# Mutating an antibody Fv against a Flavobacterium toxin

The target is a Flavobacterium toxin, or possibly one domain of it: MKYRITEAAYNDLSDIYLYTFQNWSENQASKYFESIIEEIQLFSENPEKAKPMPKVGADFFYFRALSHYVFFKKNRETIEVVRILHKMMDFSQHLE

The starting binder is an antibody Fv: VH: QVQLQESGPGLVKPSQTLSLTCSFSGFSHYKSYYRLGWIRQPSGKGLEWLAYIDNGDKTYYNPSLKSRLTISKDTSKNQVSLKITSVTAADTAVYFCARSQIKFIHYWGQGTLVTVSS VL: DIQMTQSTSSLSASVGDRVTITCRASQRIRFILAWYQQKPGKAVKLLIYYASQLRSGVPSRFSGSGSGTDYTLTISSLQQEDFATYFCQQVYSLPYTFGQGTKLEIK

Predicted starting complex, target first:
Amino acid sequence: MKYRITEAAYNDLSDIYLYTFQNWSENQASKYFESIIEEIQLFSENPEKAKPMPKVGADFFYFRALSHYVFFKKNRETIEVVRILHKMMDFSQHLE
Amino acid sequence: QVQLQESGPGLVKPSQTLSLTCSFSGFSHYKSYYRLGWIRQPSGKGLEWLAYIDNGDKTYYNPSLKSRLTISKDTSKNQVSLKITSVTAADTAVYFCARSQIKFIHYWGQGTLVTVSS
Amino acid sequence: DIQMTQSTSSLSASVGDRVTITCRASQRIRFILAWYQQKPGKAVKLLIYYASQLRSGVPSRFSGSGSGTDYTLTISSLQQEDFATYFCQQVYSLPYTFGQGTKLEIK
């Protein structure tokens, strides 16, 4: 199964990269970004291992990648990542 | 090392379809999300983003040209292609293949000139 | 669409000069801005991303600054190889748009 990333999730990734770059290094930012992408790839192959989000909708799921939660919608052939939020955030304010 | 090379027709007649191909290679896109696409520059003018296609084959088009653009990717050949239908003299430009990784264009091809002329 | 304006289309300077190139967005873009260098016959280079972060391998005489709608690229001591055309680009929202470019010429 393939994955896709929405514009909102791509902006989340860019913000994470910038934050990590500013507080640590360009190398750390790249490694963190790649780790999140690797987790997205893994869950695209086994989306049933992610936790469901019935409050949002029947096809919505999430999993943890490092210090962030990845939220996605499962389609027939793809998962679509809709947001990537820090684990300390109130997700109800940022989903939608 | 990421490398991008454009291939195009050089000359296209008005009303025809312009077809471009970009060959890409390198290992830097391993374990990463990226978008491949096309930027153009008319002679002596600024740059215009045309289209992107991502790892998951989702397409993004400049809305000013959206009805005329088709972007596609052949991963088995490491190629990304662009078609522009119903071309006019306004489509005369240098066309660049581009790869963005974290929204920014880290890698550009050297460009290929396409002239639209009768 | 977010319009990017580089009000100066060409600028003359001498080797050793301090040069500032400006770029203005039609709305706020949250530092999601790049600066590119274009020379004839060469691939375009990304110099600065996130408005102020210098790409690895770019000389430290290049710097970027700005916030909100107003951004600048500064070359602190111009070198012969810096004569080129410079473009800003916003990548905050689609469609991603470029400034018109500023050609830096030898005086």

The site is mostly helical. On the target, Y10, Y17, L18, F21, F33 and I37 offer aromatic and aliphatic surface, accompanied by polar N11, S14 and Q22 and acidic E7, D15 and E26. A strand from K2 to I5 adds positive charges and backbone groups available for hydrogen bonding.

Binder residues are marked heavy-chain or light-chain, and unmarked residues belong to the target. Numbering is sequential along each chain. Every complex here is modeled, so structures and binding outcomes alike are predictions, not measurements. Each step makes one mutation in the reference, meaning the best design so far, and is judged against it.

## Light-chain L94R

Light-chain L94R, in CDR-L3, gives a better predicted binder and becomes the reference. The leucine rests against target E7 but offers nothing to its charge. Arginine forms a salt bridge with that glutamate, which probably accounts for the gain.

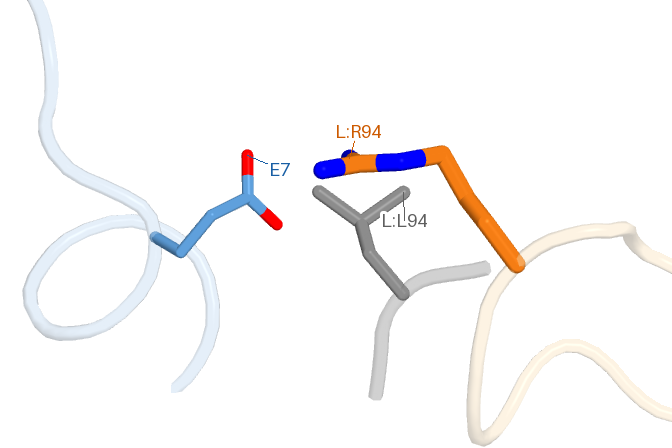
Light-chain L94R beside target E7, with the old side chain gray, the new one orange and the target residue blue. Dashes in these pictures mark polar contacts in a single prediction; some don't hold up in repeat predictions, and the text doesn't count them.

## Heavy-chain Y33D

With heavy-chain Y33D, in CDR-H1, the Fv is a far poorer predicted binder. The tyrosine lies against target I5, Y10 and I37, whereas the aspartate variant cannot be placed reliably. A small, charged side chain is probably costly to bury in this hydrophobic patch, and the tyrosine stays.

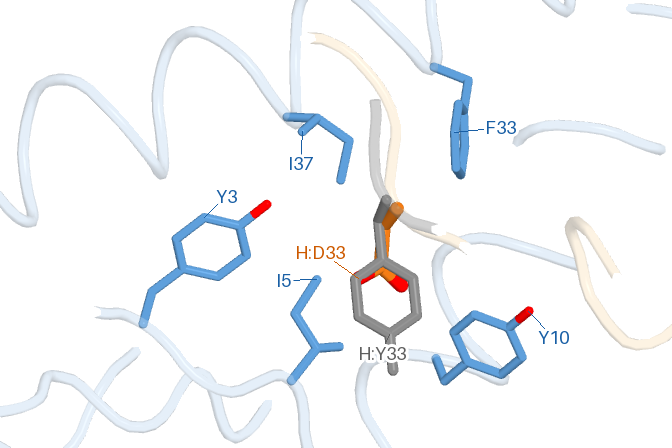
Heavy-chain Y33D with target Y3, I5, Y10, F33 and I37.

## Heavy-chain N55Y

Heavy-chain N55Y, in CDR-H2, makes a much poorer predicted binder and is dropped. The asparagine only grazes target M1 and Y3, yet tyrosine leaves the model without a dependable binding orientation. The ring may be too bulky here, though such faint contacts do not explain the loss.

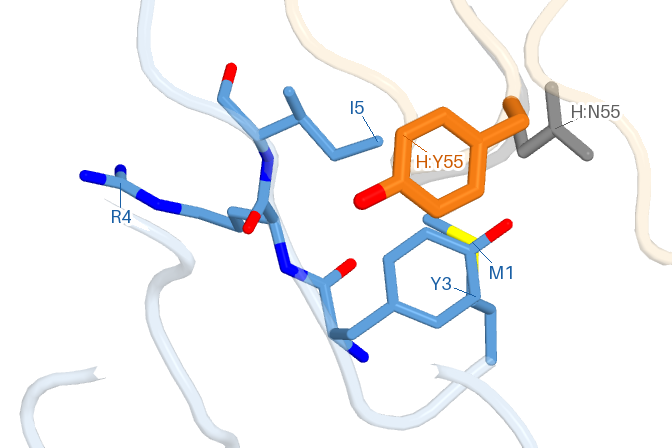
Heavy-chain N55Y, laid onto the earlier design's pose, with target M1, Y3, R4 and I5.

## Heavy-chain G56Q

The CDR-H2 variant heavy-chain G56Q is a better predicted binder and takes over as the reference. Glycine only brushes target M1 and Y3. Glutamine lies against Y3 and hydrogen-bonds to its backbone, while its own backbone bonds to R4.

Nearby, heavy-chain N55 gains a hydrogen bond to Y3, and heavy-chain K58 settles against R4. The longer polar side chain seems to fasten the loop to the target's strand.

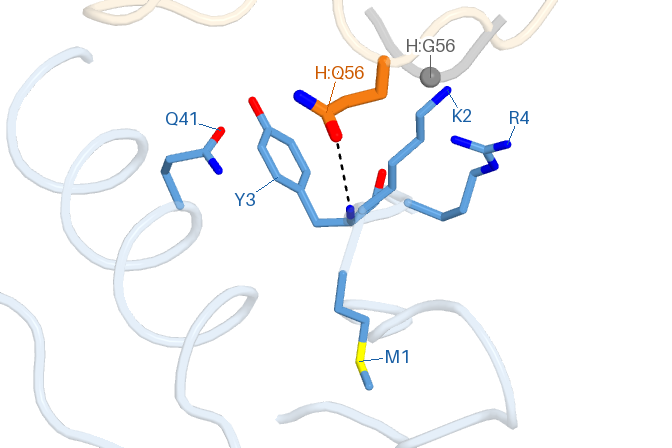
Heavy-chain G56Q with target M1, K2, Y3, R4 and Q41.

## Light-chain Y50D

Light-chain Y50D, in CDR-L2, yields a far poorer predicted binder and is not kept. The tyrosine covers target S14, Y17 and L18 and hydrogen-bonds to the side chain and backbone of S14. With aspartate the Fv binds in a different orientation, where the new residue scarcely reaches Y3, Y10, F33 and I37. Both the missing ring and the added charge could be responsible.

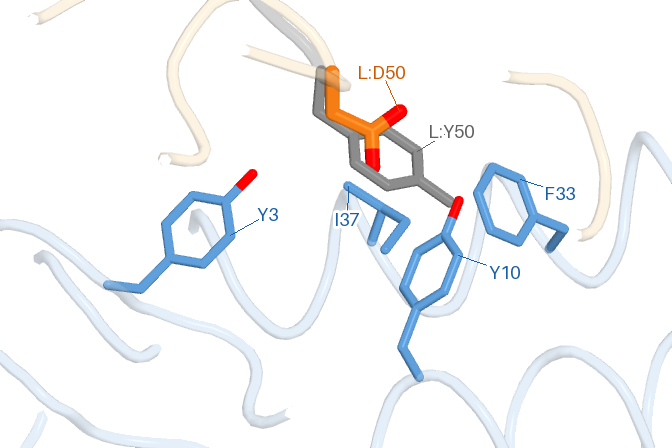
Light-chain Y50D, with the old binder laid onto the new pose, near target Y3, Y10, F33 and I37.

## Heavy-chain Y33H

Heavy-chain Y33H produces a much poorer predicted binder, so the reference stands. The tyrosine now contacts target Y3, I5, Y10, F33 and I37. Histidine keeps I5, Y10 and I37 and hydrogen-bonds to Y3, but both this position and heavy-chain Q101 lose touch with F33.

Salt bridges gained from heavy-chain K103 to E7 and from light-chain R30 to D15 do not compensate. The patch appears to need a larger, more hydrophobic ring.

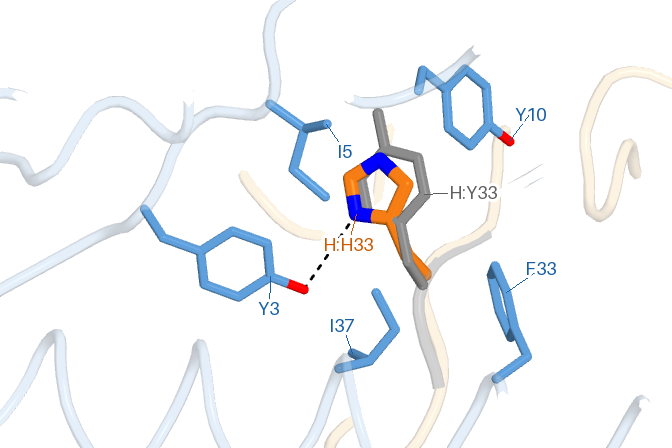
Heavy-chain Y33H with target Y3, I5, Y10, F33 and I37.

## Light-chain L54F

A far poorer predicted binder results from light-chain L54F, in CDR-L2, and the leucine stays. Leucine makes only glancing contact with target F21 and E26. With phenylalanine the Fv shifts, the new ring meets R4, and light-chain Y50 comes away from Y17. The leucine may support the loop's shape, a role that target contacts would not reveal.

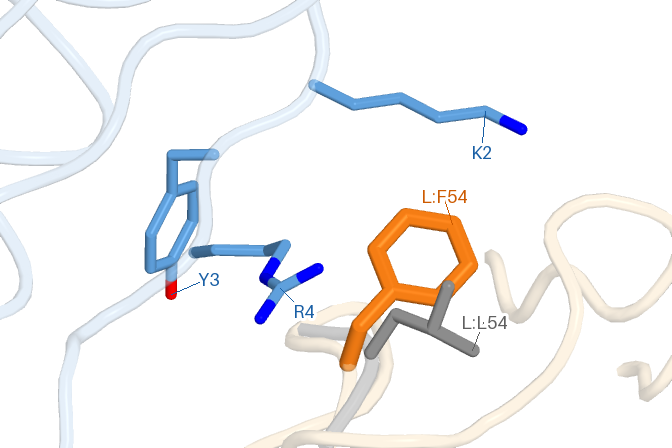
Light-chain L54F, with the old binder laid onto the new pose, near target K2, Y3 and R4.

## Heavy-chain Q56L

Heavy-chain Q56L is a poorer predicted binder and is set aside. Glutamine engages target Y3 and R4, while leucine ends up against L18, F21 and Q22 in a different binding arrangement. A leucine side chain cannot hydrogen-bond, which plausibly weakens the hold on the strand.

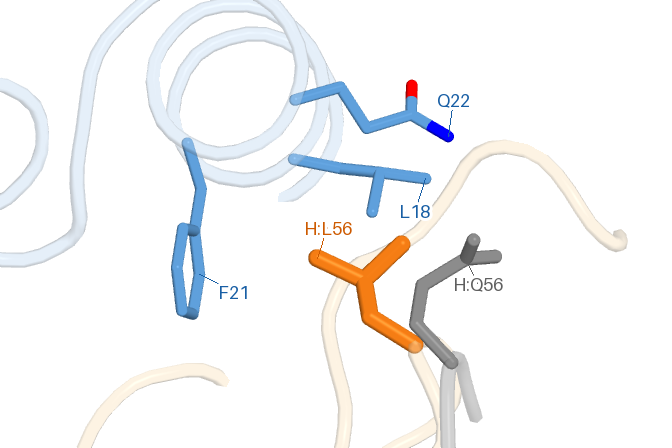
Heavy-chain Q56L, with the old binder laid onto the new pose, near target L18, F21 and Q22.

## Heavy-chain Q56A

Heavy-chain Q56A also gives a poorer predicted binder, leaving glutamine in place. Alanine touches target R4 and keeps the backbone hydrogen bond to it, but loses Y3. The bond from heavy-chain N55 to Y3 and the contact of heavy-chain K58 with R4 disappear too. This suggests that the benefit of glutamine depends on its side chain, beyond simply replacing a flexible glycine.

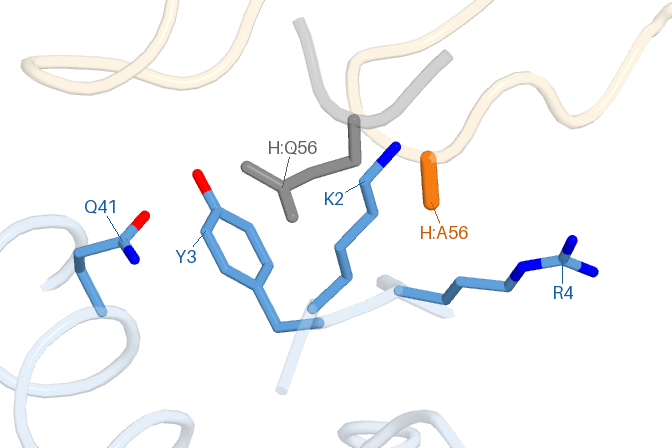
Heavy-chain Q56A with target K2, Y3, R4 and Q41.

## Heavy-chain K103F

Carrying heavy-chain K103F, in CDR-H3, the Fv is a poorer predicted binder, and the mutation is dropped. Lysine lies along target Y10, bonds to it through the backbone and hydrogen-bonds to N11. Phenylalanine instead meets Y17 and F33 with the Fv reoriented. Those hydrophobic contacts apparently do not repay the loss of the original arrangement.

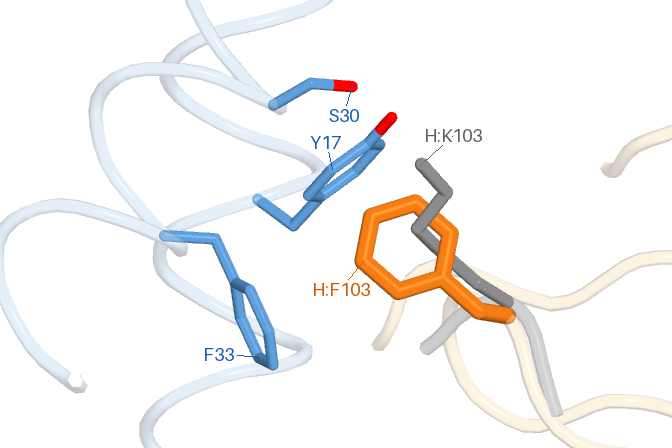
Heavy-chain K103F, with the old binder laid onto the new pose, near target Y17, S30 and F33.

## Heavy-chain K103T

Heavy-chain K103T makes a far poorer predicted binder, so lysine remains. Where lysine engages target Y10 and N11, threonine gives no trustworthy model of the complex. Threonine is polar but short, and phenylalanine is large but nonpolar, so the position may need both reach and a polar tip.

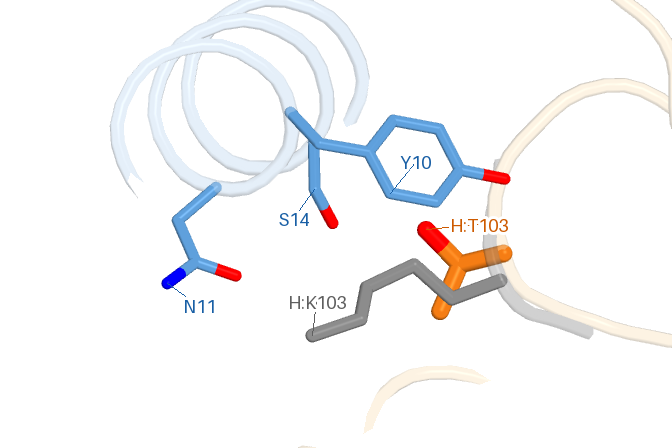
Heavy-chain K103T, laid onto the earlier design's pose, with target Y10, N11 and S14.

## Heavy-chain R35Q

The CDR-H1 variant heavy-chain R35Q is a much poorer predicted binder and is not carried forward. Arginine forms a salt bridge with target E7 and leans on Y10, but glutamine makes no lasting contact. The Fv shifts, separating heavy-chain Q101 from F33 and light-chain Y49 from Y17. Length and charge change together here, and either could matter.

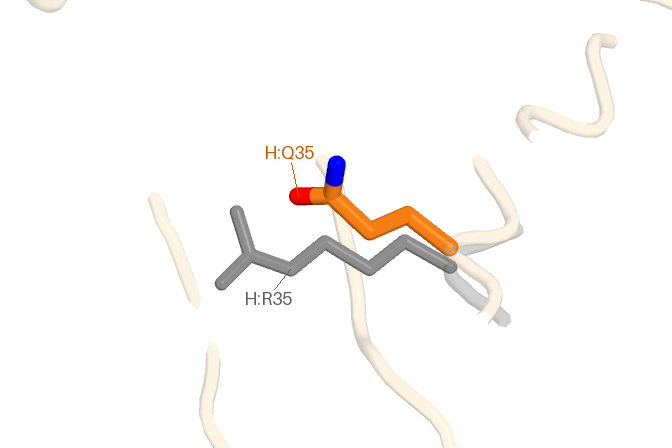
Heavy-chain R35Q, with the old binder laid onto the new pose and no target residue close enough to draw.

## Light-chain Q53M

Light-chain Q53M, in CDR-L2, is a better predicted binder and becomes the reference. Glutamine sits against target L18 and F21, and methionine keeps both while extending to Q22. Its flexible, nonpolar side chain probably suits that surface better than an amide does. The gain comes even though heavy-chain N55 loses its hydrogen bond to Y3.

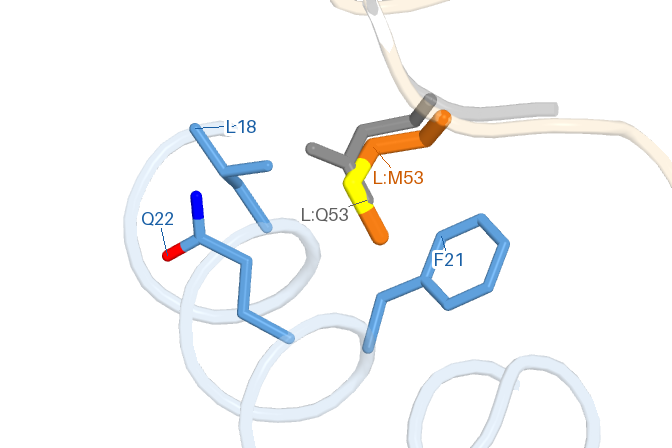
Light-chain Q53M with target L18, F21 and Q22.

## Heavy-chain Y30G

Heavy-chain Y30G, in CDR-H1, gives a comparable predicted binder, and the reference is unchanged. Neither residue holds a steady contact with the target, which may be why the ring is dispensable. Light-chain Y50 stops resting against S14, at no evident cost.

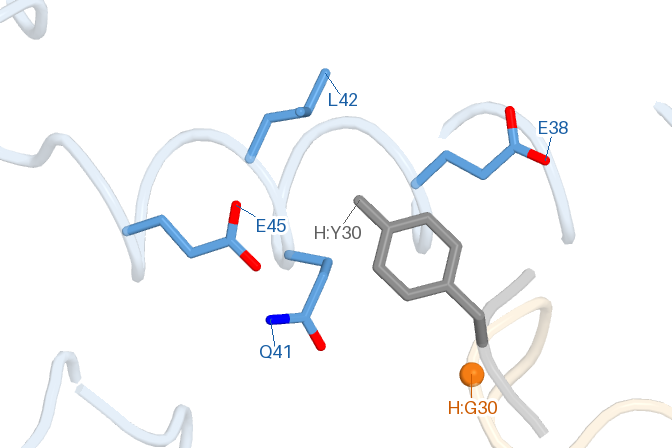
Heavy-chain Y30G with target E38, Q41, L42 and E45.

## Light-chain Y50F

With light-chain Y50F, the Fv is about as good a predicted binder as the reference, which keeps its tyrosine. Phenylalanine stays against target S14 and L18 but gives up the hydrogen bonds to S14 and the contact with Y17. Set beside the aspartate result, this suggests that the ring matters much more than the hydroxyl.

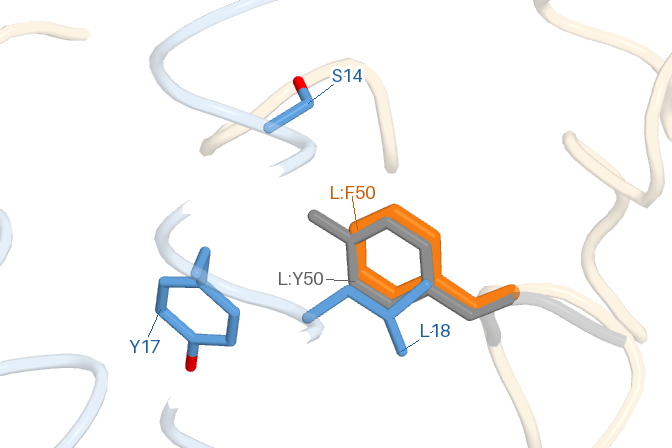
Light-chain Y50F with target S14, Y17 and L18.

## Heavy-chain Q56E

Heavy-chain Q56E yields a similar predicted binder and is not adopted. Glutamate reproduces the contacts of glutamine with target Y3 and R4. Elsewhere, heavy-chain H29 gains a backbone hydrogen bond to Q41 and heavy-chain Y30 engages E38, while light-chain Y50 loses its packing against S14. Length and hydrogen bonding seem to count for more than charge at this position.

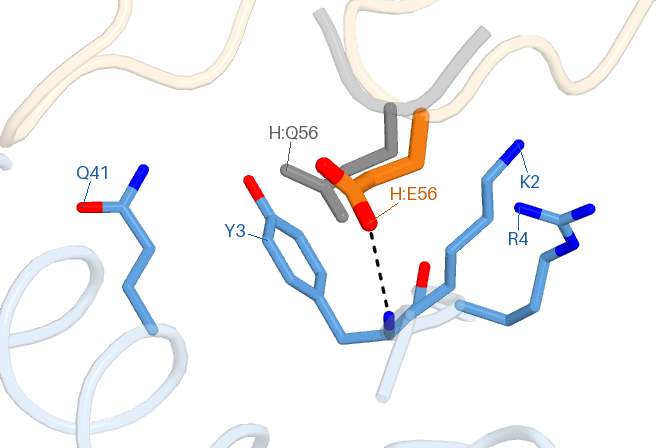
Heavy-chain Q56E with target K2, Y3, R4 and Q41.

## Heavy-chain K58E

Heavy-chain K58E, in CDR-H2, is a roughly equivalent predicted binder, so lysine is retained. Both side chains rest against target R4. Although glutamate could pair with that arginine, no salt bridge appears, and heavy-chain Q56 loses its backbone bond to R4. The contact looks largely indifferent to charge.

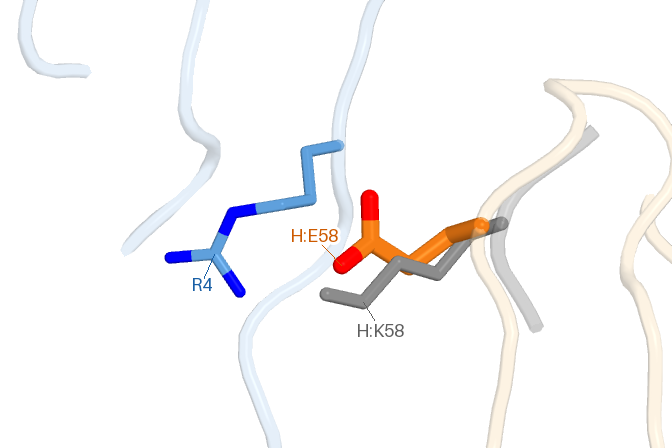
Heavy-chain K58E with target R4.

## The final design

The best design combines light-chain L94R/Q53M with heavy-chain G56Q. It is a far better predicted binder than the start, and its interface is modeled with confidence.

Its sequence is: VH: QVQLQESGPGLVKPSQTLSLTCSFSGFSHYKSYYRLGWIRQPSGKGLEWLAYIDNQDKTYYNPSLKSRLTISKDTSKNQVSLKITSVTAADTAVYFCARSQIKFIHYWGQGTLVTVSS VL: DIQMTQSTSSLSASVGDRVTITCRASQRIRFILAWYQQKPGKAVKLLIYYASMLRSGVPSRFSGSGSGTDYTLTISSLQQEDFATYFCQQVYSRPYTFGQGTKLEIK

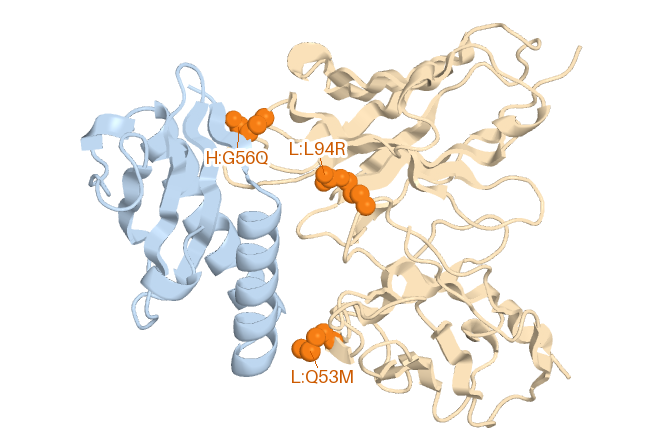
The whole final complex, with the target pale blue, the binder pale orange and the side chains that differ from the start as orange spheres.

## What this target wants from a binder

The predictions favor substantial nonpolar side chains over the hydrophobic patches. Heavy-chain Y33 covers the one around target Y10 and I37, where even histidine falls far short. Near L18 and F21, they favor an aromatic ring at light-chain position 50 and methionine at light-chain position 53.

Around target E7, Y10 and N11, long basic side chains fare best: light-chain R94, heavy-chain R35 and heavy-chain K103. At the strand, heavy-chain position 56 is best served by glutamine or glutamate, which can hydrogen-bond to the backbone of Y3. Heavy-chain D57 and I102 and light-chain R30, Y49 and S56 also contact the target in the model, but their preferences are untested.

The predictions argue against putting aspartate in place of the contacting rings, or shortening the basic side chains beside Y10. They also disfavor aromatic replacements for heavy-chain N55 and light-chain L54, even though these residues hardly touch the target. Heavy-chain positions 30 and 58 tolerate the changes tried, with no predicted gain.